# Mutating a nanobody against phosphoenolpyruvate guanylyltransferase

The target is phosphoenolpyruvate guanylyltransferase from *Rubrobacter xylanophilus*: MSVFAVVPVKELRGAKSRLGAVLDPVGRAGLTLHMLRRVVPALRGAGLRRVLVVSPDPAVLEEARLLGAAGLRQEGFGLNAALEEGRRRALEEGAGALLALPADLPLIEPADVAALLEVAGEGPCAVISPDDARSGTNALLLRPPGALPFSFGPGSFGVHLQAALRRGVRVRVCERPNVAFDLDSPEDLARLEASGGVQYRPRRA

Starting nanobody, numbered sequentially along the chain: QLQLVESGGGLVQAGGSMRLSCAASRNINNYVMGWHRQAPGKQRELVAKILLELTVYADSVKGRFTISRDNTKNTVYLQMNSLKVEDTAVYYCAAESTQGWDDYWGQGTQVTVSS

In silico complex, binder last:
């Protein structure tokens, strides 16, 4: 199975801006890198040999390389542009399927990635994992990689579902707690710290 | 196992209306539910499908047919209005799991539209 994972990551300077009330810029950058250090090993631990981190930030690309992923410098603006650039590279390298996975999933484990792969089955499909509110999309597996356009953002769970239905692409919905939890707000950080006891703030902050 | 039982087919004059029902043996929330039809000598074709509140229709039936569901009865409906002779077919209810690879089909119900 030639599945490429594509992990878009924002520039560290602007990352997690909604956490500005509780973390300084160094803390937000550190948290972003910490989550990448969770996400890439989860993908590789599930057996994905081809992990591509797409970012405009050289520090993110270097971290990706240190984690055993490839880095692609993002030239377009925004999350969906990063995903399209990653998709293009994956297709050039012969991908049979593509897993789009944002980096802000601090609880993700190899078993969660394996569940997405298992649900995909054979033939053309879209496996869609929503956030907790069933509003956005926190993971999207496409076989073939071009099966759907990327429409990540508010309301994207429904947008991706409708696109799959209209195109006749077989739909799978995979809801795992660790995939549904994305870290974006002070409330999310507080929930994570309370539930796990793990401190995600940088020690040098 | 999910079992699907169609009902409501029969003979109807062109221009008329008919409602098909598909009763499922259990909850249908995790399935793409759909209606397909097969006319003699033709391949089975999609008519309509529904997942949650999202619907898709074949071009040949848009504006004339409406798919809907009632989760409390585990039932999917196909309301067919302004029927044409070319709508004559066996209509099959289908369920495609969103949680796995299982597909289920009903036995089919004949719809015959006479001029």
């Amino acid at each position: 199975m030639s599945v490429f994972a594509v992990v878009p990551v924002k520039e560290l300077r602007g990352a997690k801006s909604r956490l500005g009330a509780v973390l300084d810029p160094v803390g937000r950058a550190g948290l972003t890198l910490h989550m990448l250090r969770r996400v890439v090993p989860a993908l590789r631990g599930a057996g994905l040999r081809r992990v591509l981190v797409v970012s405009p930030d050289p520090a993110v690309l270097e971290e990706a390389r240190l984690l055993g992923a490839a880095g692609l410098r993002q030239e377009g603006f925004g999350l969906n542009a990063a995903l399209e650039e990653g998709r293009r590279r994956a297709l050039e390298e012969g991908a049979g399927a593509l897993l789009a996975l944002p980096a802000d999933l601090p609880l993700i484990e190899p078993a969660d990635v394996a569940a997405l792969l298992e649900v995909a089955g054979e033939g053309p499909c879209a496996v869609i994992s929503p956030d907790d509110a069933r509003s956005g999309t926190n993971a999207l597996l496409l076989r073939p990689p071009g099966a759907l356009p990327f429409s990540f953002g508010p309301g994207s769970f429904g947008v991706h579902l409708q696109a799959a239905l209209r195109r006749g692409v077989r739909v799978r919905v995979c809801e795992r707690p660790n995939v549904a939890f994305d870290l974006d707000s002070p409330e999310d950080l507080a929930r994570l710290e309370a539930s796990g006891g793990v401190q995600y703030r940088p020690r040098r902050a | 196992q999910l079992q699907l039982v169609e009902s409501g087919g029969g003979l109807v004059q062109a221009g008329g209306s008919m409602r098909l029902s598909c009763a499922a043996s259990r909850n249908i929330n995790n399935y793409v539910m759909g209606w397909h039809r097969q006319a003699p000598g033709k391949q089975r074709e999609l008519v309509a499908k529904i997942l949650l509140e999202l619907t898709v229709y074949a071009d040949s039936v848009k504006g004339r047919f409406t798919i809907s569901r009632d989760n409390t009865k585990n039932t999917v409906y196909l309301q067919m209005n302004s029927l044409k002779v070319e709508d004559t077919a066996v209509y099959y209810c289908a369920a495609e799991s969103t949680q796995g690879w299982d597909d289920y089909w009903g036995q089919g119900t004949q719809v015959t539209v006479s001029s």

All structures and binding effects here are predicted from computer models rather than measured.

## Leu54 to Tyr

Binder Leu54, in CDR2, rests against the target helix at Leu161, Gln162 and Leu165. Is Leu54 to Tyr harmful or helpful?

Prediction: Helpful, apparently, and this design becomes the running best. Tyr54 covers target Gly158 and Leu161, and binder Leu52 reaches target Phe157, although binder Lys49 and Leu51 lose target Leu165. The flat ring may suit the space over the glycine.

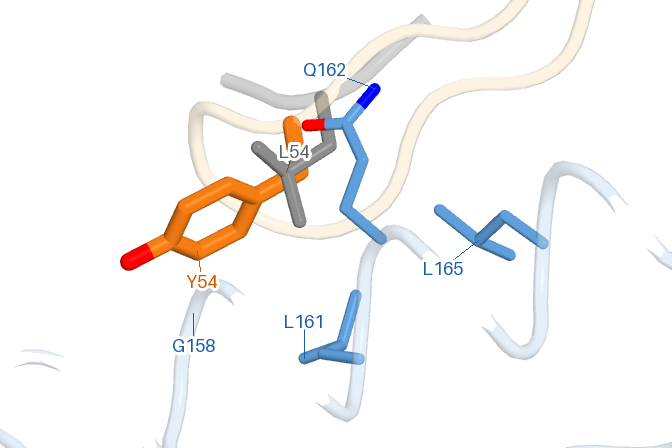
Leu54 to Tyr, with the old side chain gray, the new one orange, and target Gly158, Leu161, Gln162 and Leu165 blue. These views use one predicted model apiece and draw its polar contacts as dashes; the text counts only contacts that most of the models share.

## Leu52 to Glu and Gly100 to Ser

Binder Leu52, in CDR2, touches target Phe157, while the Gly100 backbone, in CDR3, hydrogen-bonds to target Arg170 and Arg172. Are these mutations deleterious to binding?

Prediction: Yes, deleterious, and neither is kept. Glu52 trades the Phe157 contact for a salt bridge with target Arg134, and Ser100 bonds only to Arg170. A charge pair may be a poor substitute for nonpolar packing here.

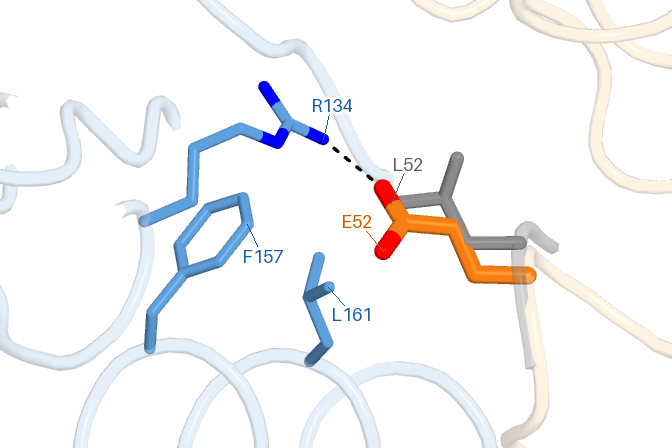
Leu52 to Glu beside target Arg134, Phe157 and Leu161.

## Leu51 to Tyr, Leu52 to Tyr and Asp102 to Glu

In CDR2, Leu51 meets target Leu161 and Leu52 meets target Phe157. In CDR3, Asp102 grazes target Arg170. Do these mutations damage binding?

Prediction: They do; binding suffers, and the running best stands. Tyr51 keeps Leu161 and hydrogen-bonds to target Arg134, but Tyr52 only brushes that arginine and Glu102 remains peripheral. Lost packing against Phe157 may contribute.

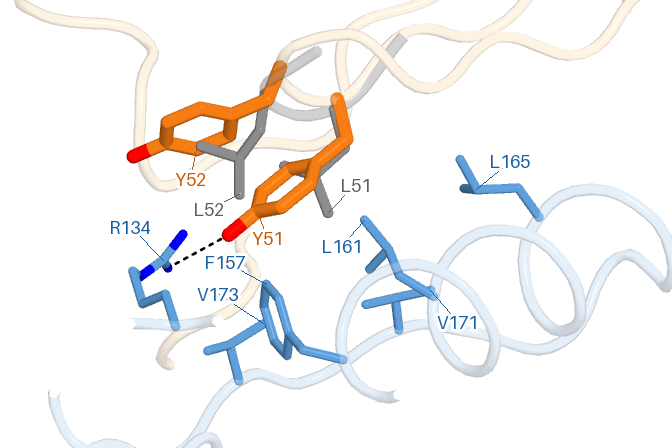
Leu51 to Tyr and Leu52 to Tyr near target Arg134, Phe157 and Leu161.

## Gly100 to Ser

Binder Gly100 bonds through its backbone to target Arg170 and Arg172. Is Gly100 to Ser alone harmful or helpful?

Prediction: Neither, apparently, so glycine stays. Ser100 keeps the Arg170 bond, while the backbones of binder Thr98 and Gln99 pick up Arg172, perhaps compensating. This points to Glu52 as the liability in the earlier pair.

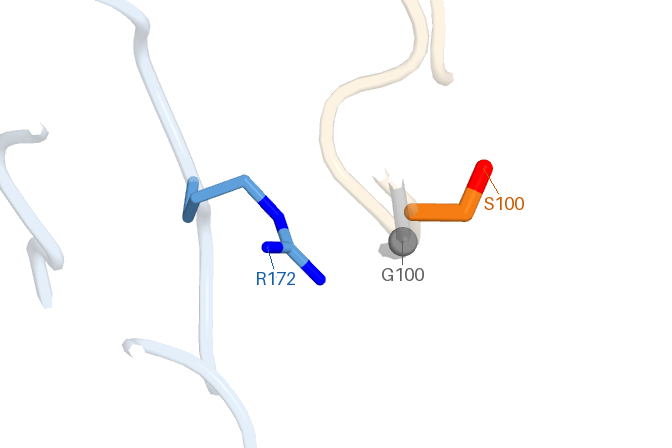
Gly100 to Ser beside target Arg172.

## Ser97 to Asp

Binder Ser97, in CDR3, also offers its backbone to target Arg170 and Arg172. Is Ser97 to Asp deleterious to binding?

Prediction: No, it is neutral, and it is not carried forward. Asp97 keeps the Arg170 bond, and Arg172 again shifts to binder Thr98 and Gln99. The added charge forms no salt bridge, which may be why it brings no gain.

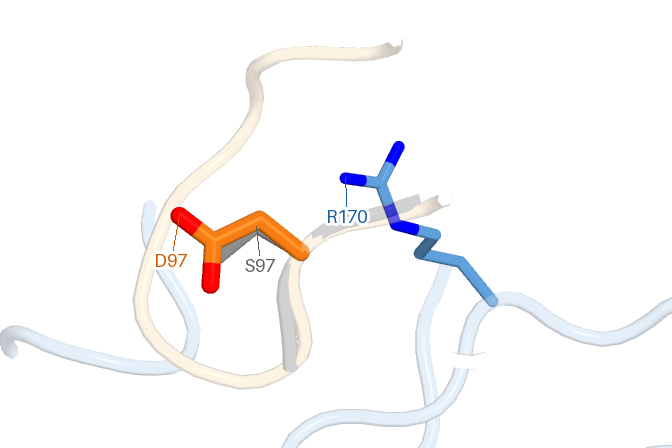
Ser97 to Asp beside target Arg170.

## Leu51 to Ile, Leu52 to Trp and Asp103 to Lys

Binder Leu51 and Leu52 touch target Leu161 and Phe157 respectively, and Asp103, in CDR3, forms a salt bridge with target Arg170. Is this combination harmful or helpful?

Prediction: Helpful, apparently, and all three mutations enter the running best. Trp52 spreads across target Arg134, Phe157, Leu161 and Val173, Ile51 keeps Leu161, and Lys103 finds no lasting partner. Binder Lys49 also regains target Leu165. The broad indole ring plausibly outweighs the lost salt bridge, though no mutation is tested separately.

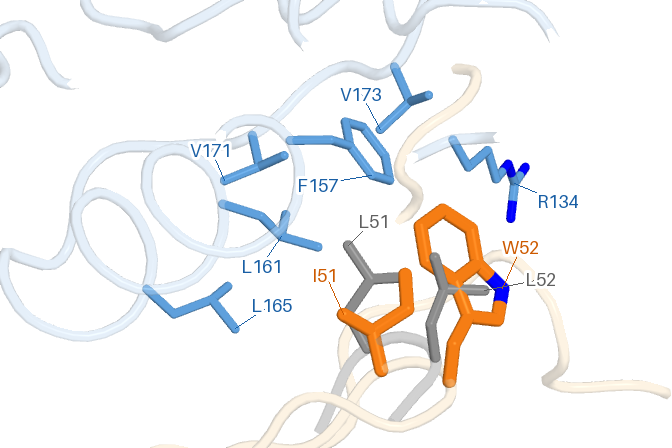
Leu52 to Trp and Leu51 to Ile near target Arg134, Phe157, Leu161 and Val173.

## Trp101 to Asp

Binder Trp101, in CDR3, lies against target Ala120, Cys125, Arg170 and Arg172, with a backbone bond to Arg170. Is Trp101 to Asp deleterious to binding?

Prediction: No, it is neutral, and the running best keeps tryptophan. Asp101 forms salt bridges with both arginines, which seem to offset the lost ring packing.

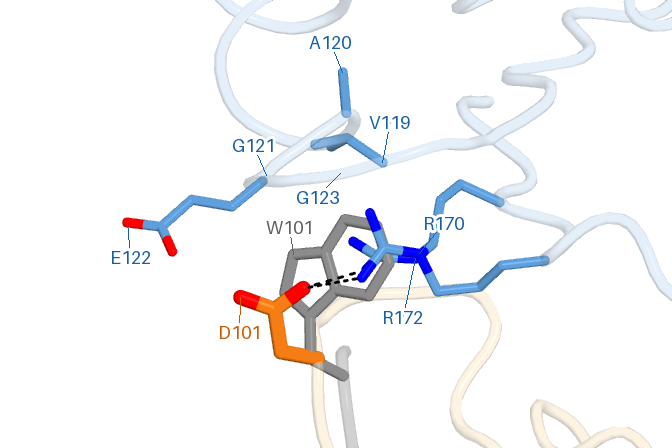
Trp101 to Asp near target Ala120, Gly121, Arg170 and Arg172.

## Asp102 to Gln

The backbone of binder Asp102 now hydrogen-bonds to target Arg170. Does Asp102 to Gln damage binding?

Prediction: It does; binding suffers, so aspartate stays. Gln102 keeps the bond, but binder Lys49, Val56 and Trp101 lose interactions with target Leu165, Gln162 and Cys125 respectively. The local contacts do not explain this, though removing negative charge near the arginines may matter.

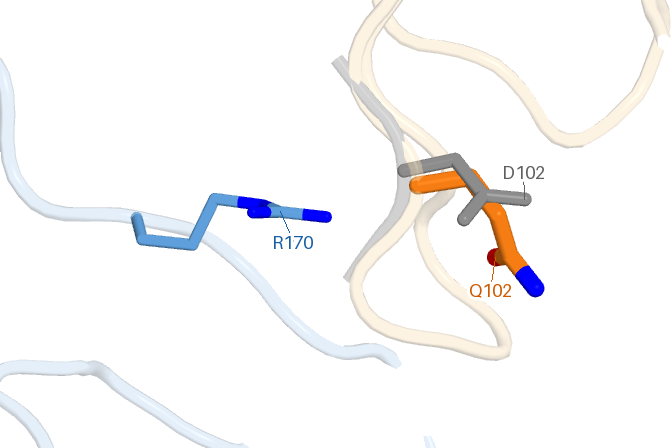
Asp102 to Gln beside target Arg170.

## Glu96 to Tyr and Gln99 to Leu

In CDR3, Glu96 leans on target Arg170, while Gln99 hydrogen-bonds to target Arg172 and the backbone of target Val173. Are these mutations harmful or helpful?

Prediction: Very harmful, apparently, and both are dropped. The model cannot place the binder reliably, so no new contacts can be read. Leucine lacks glutamine's hydrogen-bonding amide, and tyrosine replaces an acid beside an arginine; either could be responsible.

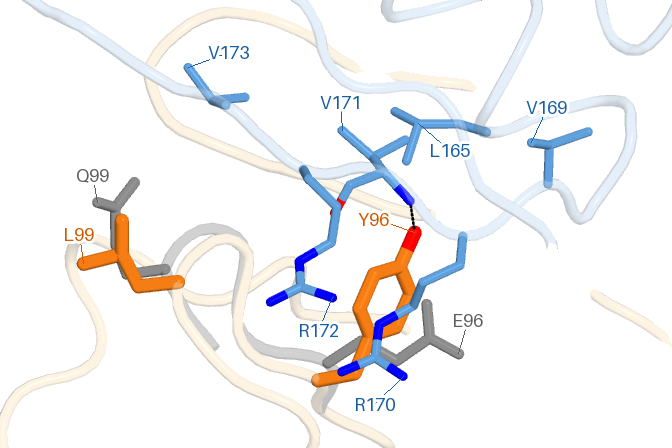
Glu96 to Tyr and Gln99 to Leu with target Arg170, Arg172 and Val173.

## Val56 to Met and Gln99 to Trp

Binder Val56, in CDR2, nestles against target Gln162, Leu165 and Arg166, and binder Gln99 bonds to target Arg172 and Val173. Is this pair deleterious to binding?

Prediction: Yes, severely, and the running best is unchanged. No dependable binding arrangement emerges. The larger side chains may crowd the target's helix and strand, but their effects cannot be separated.

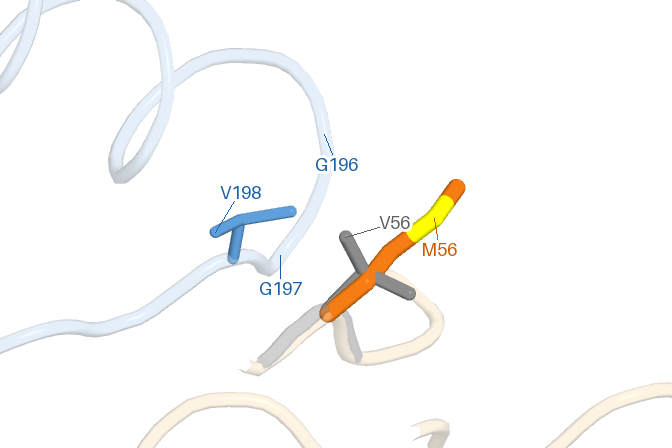
Val56 to Met, with the old binder overlaid on the new pose, near target Gly196, Gly197 and Val198.

## Ile51 to Leu and Trp101 to Asp

Binder Ile51 touches target Leu161, and binder Trp101 covers target Ala120, Cys125, Arg170 and Arg172. Do these mutations damage binding?

Prediction: They don't; binding improves, and this design becomes the running best. Leu51 still meets Leu161, while Asp101 makes a salt bridge with Arg172 and a backbone bond to Arg170. Since Asp101 alone is neutral, leucine appears preferable to isoleucine in its company. Its shape may fit the helix better, though its contact partner is the same.

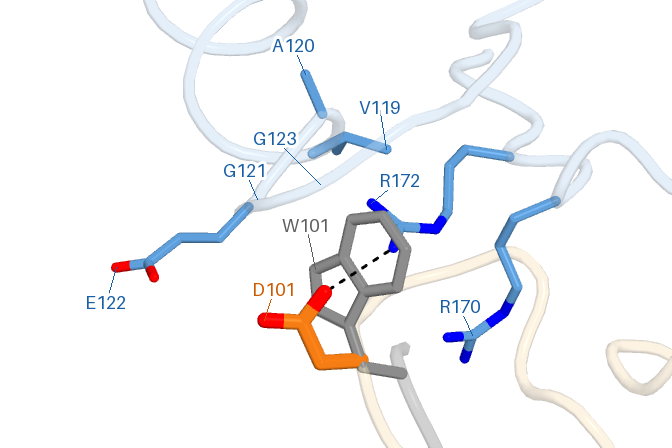
Trp101 to Asp near target Val119, Ala120, Arg170 and Arg172.

## Trp52 to Leu, Val56 to Ala and Asp101 to Trp

Binder Trp52 spans target Arg134, Phe157, Leu161 and Val173. Binder Val56 touches target Leu165 and Arg166, and binder Asp101 holds target Arg170 and Arg172. Are these mutations harmful or helpful?

Prediction: Very harmful, apparently, and none is kept. Leu52 reaches only Phe157, Ala56 retains its partners, and Trp101 meets target Val119, Gly121 and Arg172. Backbone bonds from CDR3 to Arg170 also disappear. That loss and the smaller nonpolar surface of CDR2 are both plausible causes.

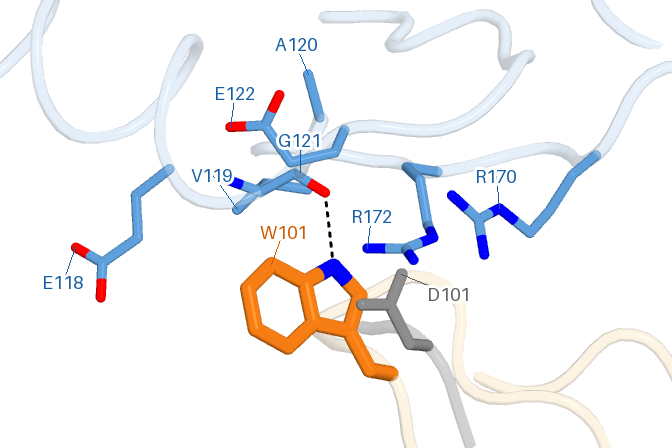
Asp101 to Trp near target Val119, Gly121, Arg170 and Arg172.

## Lys49 to Ile and Gly100 to Trp

Binder Lys49, in CDR2, lies against target Leu165 and hydrogen-bonds to its backbone. Binder Gly100 bonds to target Arg170 and Arg172. Are these mutations deleterious to binding?

Prediction: Yes, strongly, so the running best stands. Ile49 keeps the packing without the hydrogen bond, Trp100 bonds only to Arg172, and binder Glu96 and Asp101 lose contacts with Arg170. Serine is tolerated at position 100, so tryptophan's bulk may be distorting the loop, although Ile49 could share the blame.

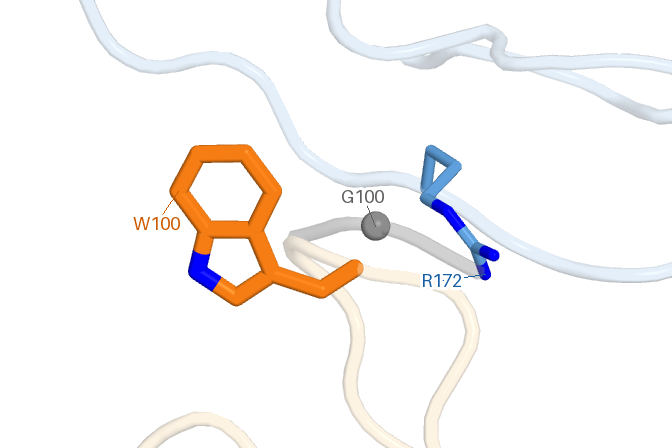
Gly100 to Trp beside target Arg172.

## Lys49 to Trp, Gln99 to Trp and Gly100 to Tyr

Binder Lys49 and Gln99 bond to the target backbone at Leu165 and Val173 respectively, and binder Gly100 bonds to target Arg170 and Arg172. Do these mutations damage binding?

Prediction: They do; binding suffers greatly, and all are discarded. The binder's placement becomes uncertain, leaving no contacts to interpret. Large rings may not fit where the chains approach closely enough for backbone bonds.

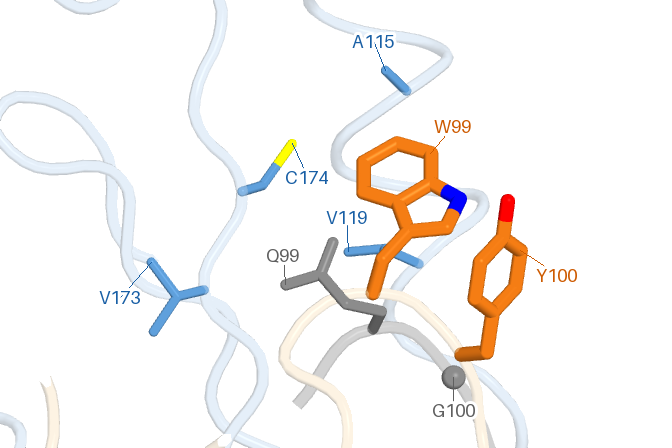
Gln99 to Trp and Gly100 to Tyr with target Ala115, Val119, Val173 and Cys174.

## What this target wants from a binder

The overall best design carries Leu52 to Trp, Leu54 to Tyr, Trp101 to Asp and Asp103 to Lys. Its interface is modelled with confidence, and it is predicted to bind far better than the starting nanobody.

Final sequence: QLQLVESGGGLVQAGGSMRLSCAASRNINNYVMGWHRQAPGKQRELVAKILWEYTVYADSVKGRFTISRDNTKNTVYLQMNSLKVEDTAVYYCAAESTQGDDKYWGQGTQVTVSS

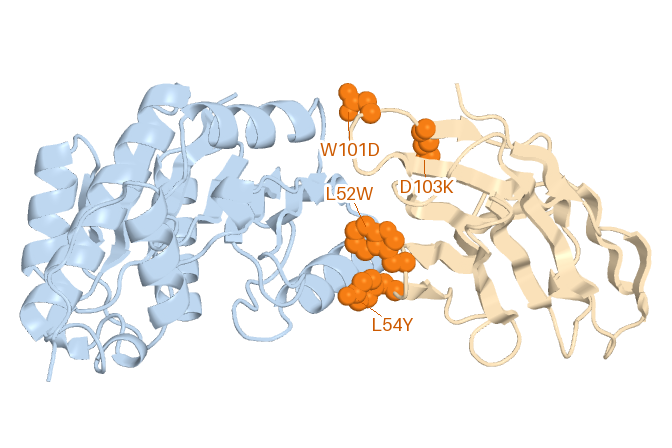
The final complex, with the target pale blue, the binder pale orange and the side chains that differ from the start as orange spheres.

Along the target helix from Phe157 to Arg166, the predictions favor broad nonpolar coverage by CDR2: tryptophan at binder position 52, tyrosine at 54 and leucine at 51. Binder Val32, Lys49 and Val56 complete the packing around target Leu165. Designs with glutamate or tyrosine at 52 fare worse.

At target Arg170, Arg172 and Val173, they favor a CDR3 that hydrogen-bonds through its backbone from Ser97 to Asp102, with Thr98 paired against target Val173. This loop does best with Glu96, Gln99 and Asp102 retained and a small residue at 100. Position 101 accepts aspartate or tryptophan, and the salt bridge from 103 appears dispensable.

The predictions argue against large hydrophobic side chains at binder positions 99 and 100. Every design with one fares far worse, though each also carries other mutations.